User: The target is imidazole glycerol phosphate synthase subunit HisH, from Alphaproteobacteria.

Target sequence: MNIGIIDYGSGNLHSVHNAVRHAAAETNRDDHILRVTTAAELAACDQIILPGVGHFADCIAGLAAVDGLIETLNELVQEKARPFLGICVGMQLLADTGTEGGKTIAGLGWIPGQVKHLAGLIPTGDAASLKIPHMGWNHLHQHQPEHAVLANLPAQTQVYFVHSYMFELARSSDCLASASYGVDIPALIGRDNVLATQFHPEKSQQAGQIFLAGFLRWRP

Starting nanobody: DVQLVESGGGLVQPGGSLRLSCAASGRTSSIYITGWFRQAPGKEREFVVAIFWNGVTHDAVSLEGRFTISRDNAKNTVYLQINSLRPEDTAVYYCASSRSLILDSSNFLERMDYWGQGTLVTVSS

The predicted pose of the binder on its target:
């Protein structure tokens, strides 16, 4: 199977590529892990991984700058139902919109909701001392533990977070797992063939590897 | 260049509904955002609702969902459906579009590339 990791110029993808390669080797499958930089390369992929770091606007602009990439991504994921994983900002890009400093940018629009800064979402008062970004290990509260990508994760699993914005979901049923940080943060979201994590599986050691192996085996 | 022509304004009763149209002509192939704005007498122009290239919409929270944008790509026309009209909705309604990917609610007058001439909506008391 061809597993595409989209490289649209947004940050260092080395850790994601290594983590996916390690997880694929543990499945004993003849998978090819591809760094995708063109729409033509993307079109050949059977599973798709969209990482992202930095700002929502920069990531959308990076995708838009690659001729035909967003159109091909929409076709493969929304029409042809290829399994998809978004990571960190790659999760946030699935929203209807992202808002940064009074600016609103359309996301891919695959999962209803908006991406907003944590400071505006954490209640004032008792949680006023929480630092942003949300950075470090936190507990993953599984809402759908029977889901194929969660089934092998222990109930008290911790994973690594580093983010200043969160995906405010319009539908709670799209939240497969959450973390508490002054507010309930969607940590793993999904619908049909689409999954995305706010945490970094590539930085979450054994838990991240178990999760990635689950994604690679996932046949939604 | 792009030309935008609004139509559909007029006098309506409170509680009524109205549908505005914005017909676009010219080189529309790199327009990423089309939106509706309004300017009440003596007030600054304000954002109402926008539609993005991928069909996602974004509205001003203060308007409580009474304003719905839609698009007919075959006709190069964007619509504004206004429901449950109130006297405070009396304004000139403007259509605008941009080649930018970003809707900047704090600087939209400068960021929107093309503006229509506006259509007047009057809600009687």
């Amino acid at each position: 199977m061809n597993i595409g990791i989209i490289d649209y110029g947004s940050g260092n993808l080395h850790s994601v590529h290594n983590a996916v390669r390690h997880a694929a080797a543990e499945t004993n499958r003849d998978d090819h892990i591809l760094r995708v930089t063109t729409a033509a390369e993307l079109a050949a992929c059977d599973q798709i991984i969209l990482p992202g770091v930095g700002h929502f606007a920069d990531c959308i602009a990076g995708l838009a700058a690659v001729d035909g990439l967003i159109e091909t991504l929409n076709e493969l994921v929304q029409e042809k139902a290829r399994p998809f994983l978004g990571i960190c900002v790659g999760m946030q890009l699935l929203a209807d919109t992202g808002t940064e400093g009074g600016k609103t940018i359309a996301g891919l629009g695959w999962i209803p909701g908006q991406v907003k800064h944590l400071a505006g979402l954490i209640p004032t008062g008792d949680a006023a001392s929480l630092k942003i970004p949300h950075m470090g290990w936190n507990h993953l509260h599984q809402h759908q533990p029977e889901h194929a990508v969660l089934a092998n994760l222990p109930a008290q699993t911790q994973v690594y977070f580093v983010h200043s914005y969160m995906f405010e979901l319009a539908r709670s049923s799209d939240c497969l797992a959450s973390a508490s940080y002054g507010v309930d943060i969607p940590a793993l979201i999904g619908r049909d063939n689409v999954l995305a994590t706010q945490f970094h599986p590539e930085k979450s050691q054994q838990a991240g590897q178990i999760f990635l192996a689950g994604f690679l085996r996932w046949r939604p | 260049d792009v030309q935008l022509v609004e139509s559909g304004g007029g006098l309506v009763q409170p509680g009524g509904s109205l549908r505005l149209s914005c017909a676009a002509s010219g080189r529309t192939s790199s327009i990423y955002i089309t939106g509706w704005f309004r300017q009440a007498p003596g007030k600054e122009r304000e954002f109402v609702v926008a539609i993005f290239w991928n069909g996602v919409t974004h509205d001003a929270v203060s308007l409580e969902g009474r304003f719905t944008i839609s698009r007919d790509n075959a006709k190069n026309t964007v619509y504004l459906q206004i429901n449950s009209l109130r006297p405070e909705d009396t304004a000139v309604y403007y259509c605008a579009s941009s080649r930018s990917l970003i809707l900047d609610s704090s600087n939209f007058l400068e960021r929107m590339d093309y503006w229509g001439q506006g259509t007047l909506v009057t809600v009687s008391s």

Advisor: All structures and binding effects described here come from computation, not experiment.

User: Numbering each chain sequentially, what happens with Val56→Leu and Ser105→Tyr in the nanobody?

Advisor: Val56 in CDR2 rests against target Asp96, and Ser105 in CDR3 hydrogen-bonds to the backbone of target Gly102. The mutant is expected to be a weaker binder, so the starting design remains the baseline. It has no reliable modelled position on the target, and either larger side chain could be responsible.

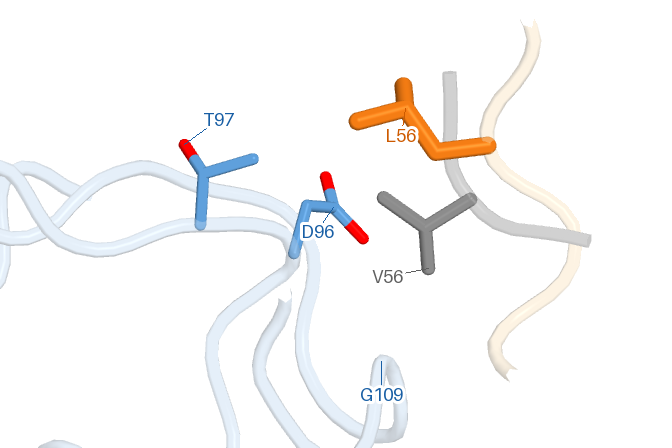
Binder Val56→Leu, with the old side chain gray, the new one orange, and target Asp96, Thr97 and Gly109 blue. Here and below, any dashes link polar atoms that lie close in one sampled model; the text follows the consensus of the predictions, so the two can differ.

User: What about Leu103→Ile?

Advisor: This CDR3 leucine makes a backbone-to-backbone hydrogen bond with target Thr104. The replacement is predicted to be deleterious and is dropped. Its new contacts are uncertain, but isoleucine branches closer to the main chain, which might disturb that pairing.

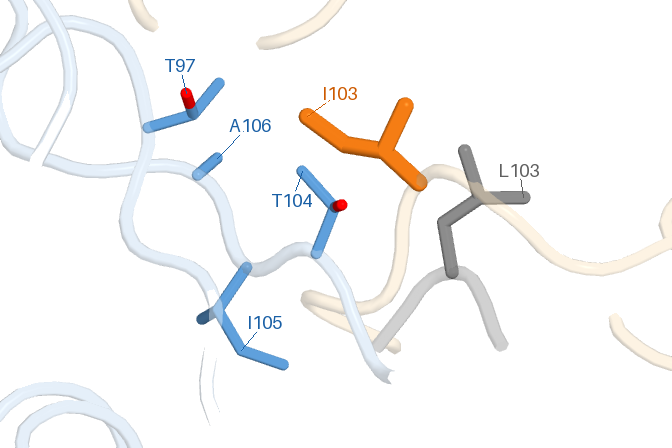
Binder Leu103→Ile beside target Thr104, Ile105 and Ala106.

User: How does Asn54→Leu fare?

Advisor: Asn54 in CDR2 hydrogen-bonds to the backbone of target Gly107. The modelled interaction gets weaker, and the baseline stands. No dependable pose emerges, though a leucine side chain cannot form that bond, which is a plausible cause.

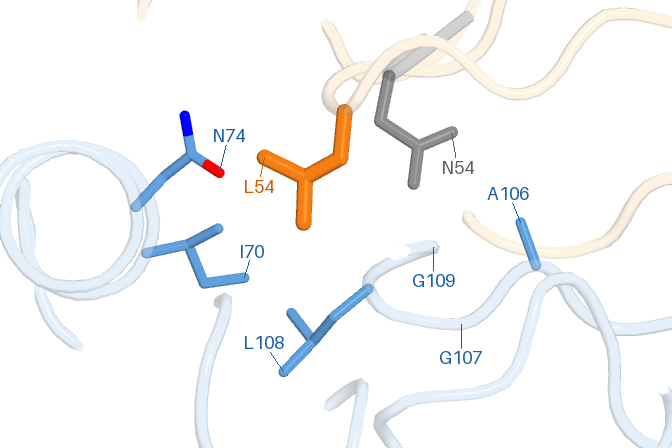
Binder Asn54→Leu near target Ile70, Gly107 and Gly109.

User: And Asn54→Ser?

Advisor: The same bond to target Gly107 is in play. Serine is also expected to reduce affinity, so asparagine stays. The complex is too uncertain to read, but polarity alone seems insufficient: the reach and geometry of the amide may matter.

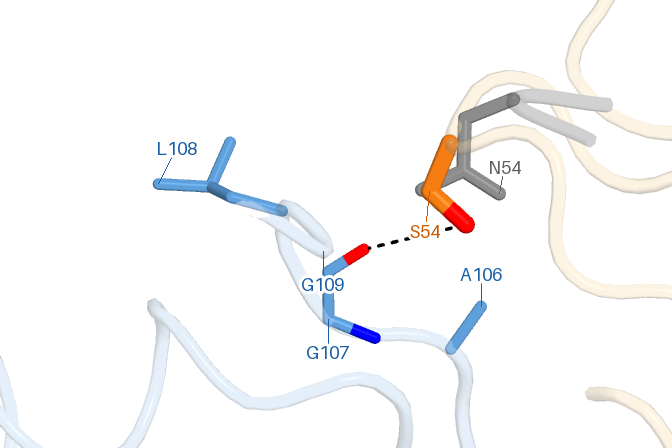
Binder Asn54→Ser alongside target Ala106 through Gly109.

User: What if Phe52→Leu, Asn54→Leu and Leu103→Ala are combined?

Advisor: Phe52 in CDR2 lies against target Thr104 and Ala106, while Asn54 and Leu103 bond to the target backbone at Gly107 and Thr104. This mutant is expected to be a weaker binder and is set aside. It cannot be placed with confidence. Asn54→Leu is already unfavorable alone, so the effects of the other replacements remain unknown.

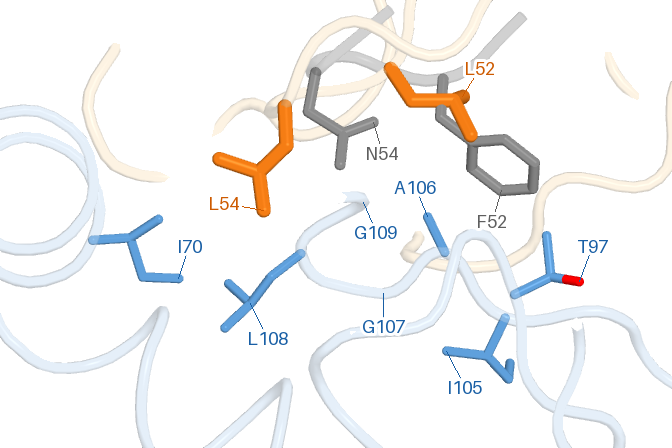
Binder Asn54→Leu and Phe52→Leu with target Thr97, Ala106 and Gly107.

User: What does Ser106→Asn do?

Advisor: Ser106 in CDR3 has no consistent contact with the target. The replacement is predicted to be beneficial and enters the baseline. The asparagine only grazes target Gly102. Its extra length may help, but so faint a contact explains little.

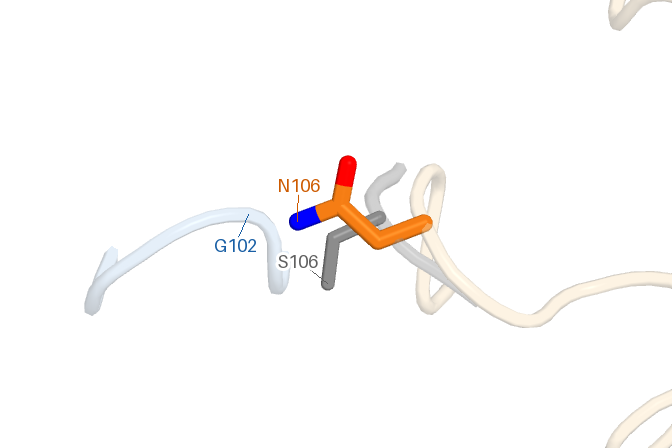
Binder Ser106→Asn next to target Gly102.

User: How about Ser30→Arg, Leu101→Ala and Phe108→Tyr?

Advisor: Leu101 in CDR3 touches Ala61 on a target helix, whereas Ser30 in CDR1 and Phe108 in CDR3 have no steady partners. Together the replacements are expected to reduce affinity, and none is kept. The pose is unreliable. Trimming the leucine could cost hydrophobic contact, but this mutant cannot assign the blame.

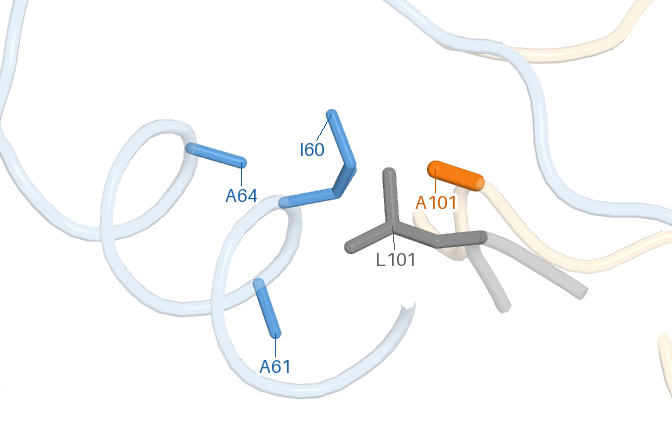
Binder Leu101→Ala facing target Ile60, Ala61 and Ala64.

User: And Ser30→Arg with Trp53→Phe and Leu109→Glu?

Advisor: Trp53 in CDR2 sits against target Ile70. Neither Ser30 nor Leu109, in CDR3, steadily engages the target. The modelled interaction gets much stronger, and all three replacements join the baseline.

Arg30 forms a salt bridge with target Asp67, Phe53 contacts both Ile70 and Ala106 of the target, and Glu109 finds no lasting partner. Elsewhere, binder Tyr32 meets target Ala64, and binder Asn54 gains a hydrogen bond to the backbone of target Asp96 and contact with target Gly109. Binder Phe52 and His58 lose touch with target Ile105 and Thr104, respectively. The smaller ring may let CDR2 settle more closely while the arginine adds charge attraction, but no single replacement can be credited.

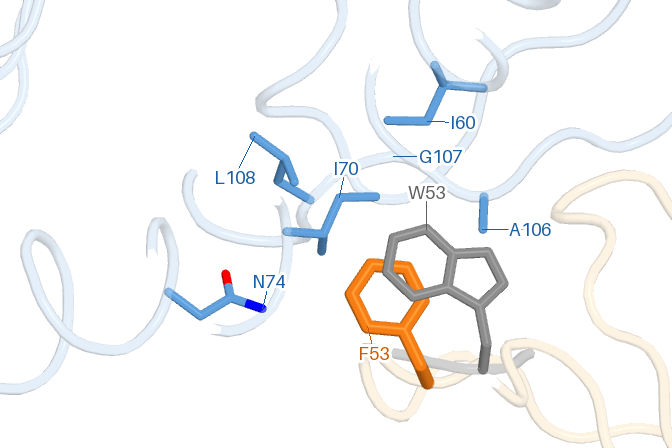
Binder Trp53→Phe among target Ile60, Ile70, Asn74 and Ala106.

User: What comes of Phe53→Leu, Val56→Phe and Leu101→Thr?

Advisor: Phe53 contacts target Ile70 and Ala106, and Val56 contacts target Asp96. Leu101 now nestles against target Ile60 and Ala106, pairing with the latter's backbone. The mutant is expected to be a much weaker binder, so the baseline holds. There is no trustworthy pose to inspect. Lost hydrophobic packing at binder positions 53 and 101, or crowding at 56, could contribute.

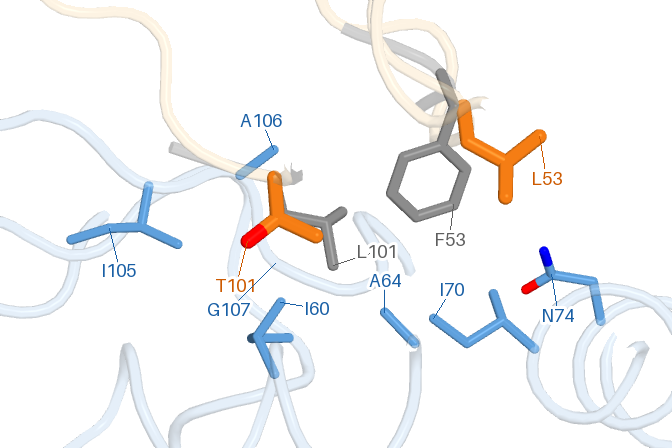
Binder Leu101→Thr and Phe53→Leu near target Ile60, Ile70 and Ala106.

User: What about Ile102→Thr and Ser105→His?

Advisor: Ile102 in CDR3 lies against Lys103 and Ile105 on a target strand. Ser105 bonds to the backbone of target Gly102 through both its main chain and side chain. The pair is expected to enhance affinity and is carried forward.

Thr102 keeps the isoleucine's partners. His105 retains the main-chain bond, packs against target Gly102 and Thr104, and hydrogen-bonds to that threonine. These added contacts suggest a reason, though the replacements are not examined separately.

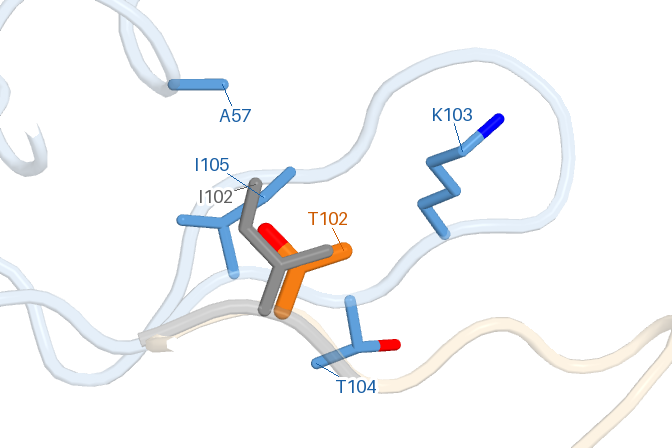
Binder Ile102→Thr beside target Ala57, Lys103 and Ile105.

User: How do Arg99→Ser and Phe108→Tyr compare with that baseline?

Advisor: Neither CDR3 residue has a persistent target contact. The combination is predicted to be neutral and is not adopted. The new side chains likewise stay unengaged, which probably explains why little changes.

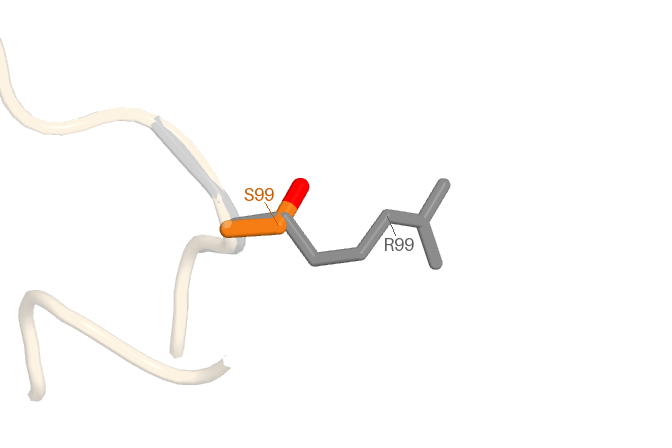
Binder Arg99→Ser, with no target residue close enough to draw.

User: And Arg99→Thr with Leu101→Ala?

Advisor: Arg99 has no regular partner, while Leu101 packs against target Ile60 and Ala106 and bonds to the latter's backbone. The modelled interaction gets weaker, leaving the baseline unchanged. Thr99 remains unengaged, and Ala101 keeps the backbone bond but loses the packing. That loss may be the cause, despite a new contact between binder Tyr32 and target Ile70.

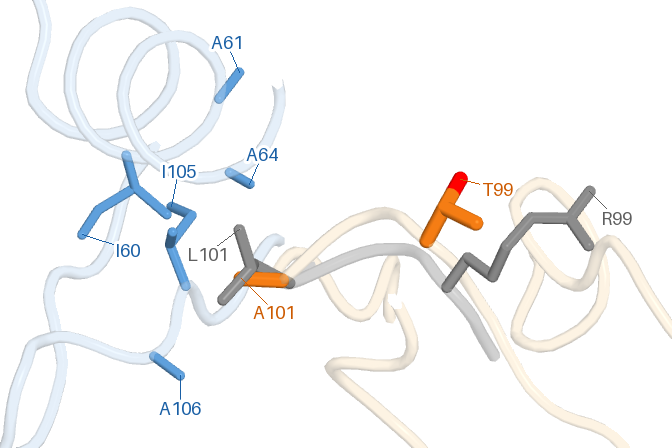
Binder Leu101→Ala and Arg99→Thr with target Ile60, Ala64 and Ala106.

User: What happens with Arg30→Trp and Thr102→Trp?

Advisor: In this baseline, Arg30 only brushes target Ala64, Ala65 and Asp67, and Thr102 rests on target Lys103 and Ile105. The pair is predicted to be strongly deleterious and is discarded.

Trp30 skims target Asp67, while Trp102 keeps the threonine's partners and reaches target Ala57. Binder Leu101 trades packing against target Ala106 for Ala61, and binder Asp104 loses contact with target Lys103. Bulk at position 102 may shift CDR3 on the strand, although removing the arginine could also matter.

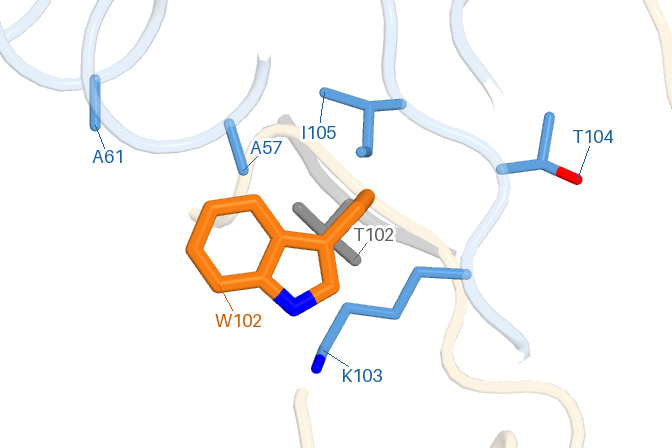
Binder Thr102→Trp among target Ala57, Ala61, Lys103 and Ile105.

User: What does Leu101→Ala do alone?

Advisor: It removes the side chain lying against target Ile60 and Ala106. This is expected to reduce affinity, so leucine stays. Again the backbone bond to target Ala106 survives, the packing disappears, and binder Tyr32 meets target Ile70. With the replacement isolated, the leucine's hydrophobic contact appears useful, at least in this sequence background.

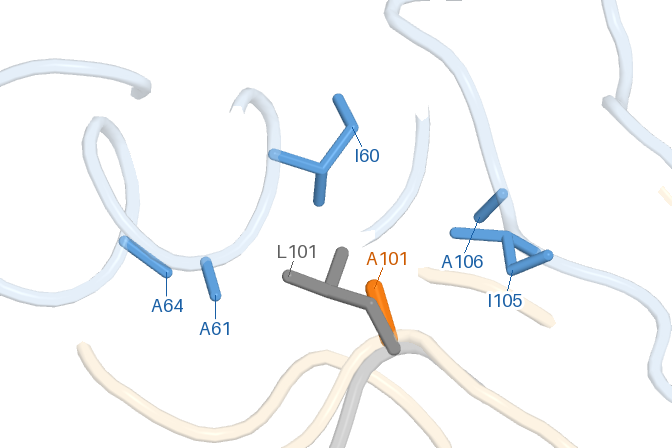
Binder Leu101→Ala near target Ile60, Ile105 and Ala106.

User: And Arg99→Ser alone?

Advisor: Arg99 makes no sustained contact with the target. The modelled interaction stays about the same, and the baseline is retained. Serine makes none either, suggesting that this side chain contributes little directly.

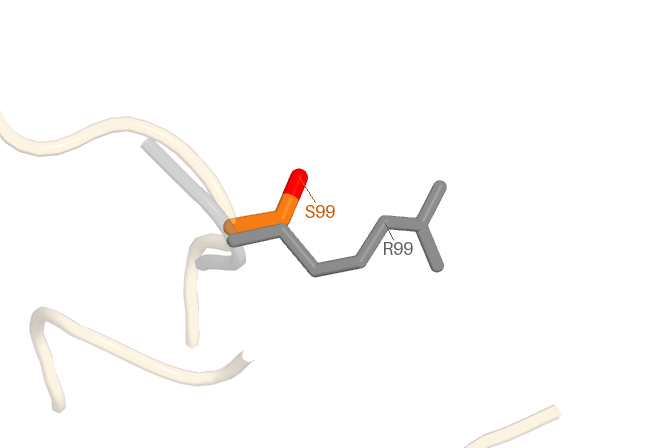
Binder Arg99→Ser, without any target residue in drawing range.

User: What about Arg99→Ser, Leu101→Ala and Phe108→Tyr together?

Advisor: Of these, only Leu101 steadily contacts the target, at Ile60 and Ala106. The combination is predicted to be roughly neutral and does not displace the baseline. Ala101 keeps only the backbone bond to target Ala106, and Ser99 and Tyr108 have no stable partners. The contacts do not explain why alanine is tolerated here, so its cost may depend on context.

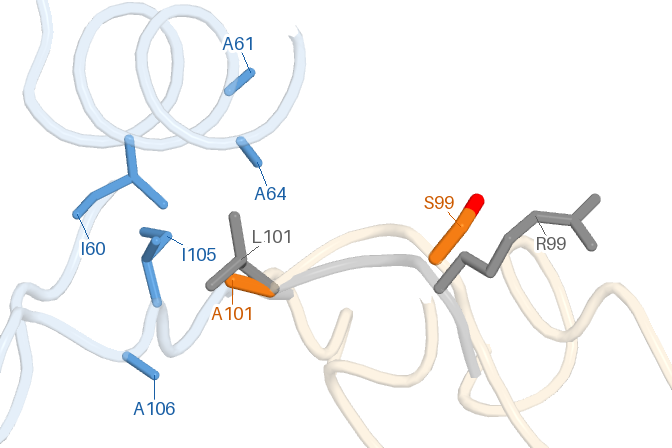
Binder Leu101→Ala and Arg99→Ser with target Ile60, Ala61 and Ala106.

User: Which design comes out best, and what does this target want from a binder?

Advisor: The best carries Ser30→Arg, Trp53→Phe, Ile102→Thr, Ser105→His, Ser106→Asn and Leu109→Glu. It is expected to be a much stronger binder than the starting nanobody, and its interface is modelled with confidence.

Final sequence: DVQLVESGGGLVQPGGSLRLSCAASGRTSRIYITGWFRQAPGKEREFVVAIFFNGVTHDAVSLEGRFTISRDNAKNTVYLQINSLRPEDTAVYYCASSRSLTLDHNNFEERMDYWGQGTLVTVSS

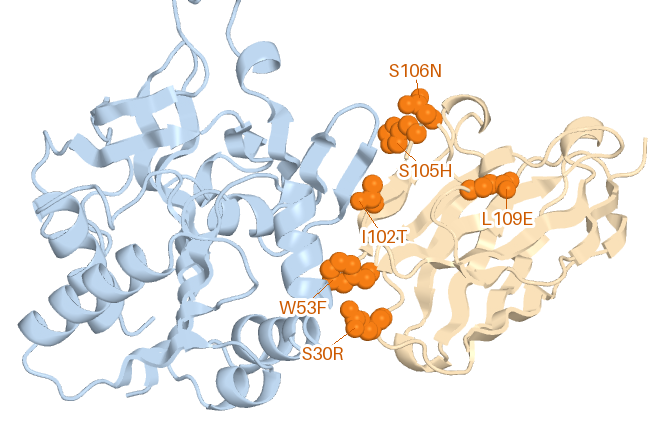
The whole final complex, with the target pale blue, the binder pale orange, and side chains that differ from the start as orange spheres.

The predictions favor a CDR3 that pairs with the target backbone, with binder positions 101, 103 and 105 bonding to target Ala106, Thr104 and Gly102. They generally prefer leucine at 101 to cover target Ile60 and Ala106, and leucine over isoleucine at 103. A compact threonine at 102 is favored together with a histidine at 105 that reaches target Thr104. Binder Asp104 lies against target Lys103, while binder Arg111 brings a like charge near that lysine, a possible liability that no mutant examines.

In CDR2, the favored design has phenylalanines at 52 and 53 over target Thr104, Ala106 and Ile70, and a small valine at 56 against target Asp96. Asparagine at 54 supplies an amide for the target backbone at Asp96 and Gly107. In CDR1, Tyr32 covers target Ala64, whereas the Arg30 salt bridge does not persist.

The predictions argue against leucine or serine at binder position 54, isoleucine at 103 and, in most backgrounds, a shortened side chain at 101. Larger residues at 56, leucine at 52 or 53, tyrosine at 105 and tryptophan at 30 or 102 are also suspect, though they appear only in combinations. Binder positions 99 and 108 look tolerant but show no predicted gain.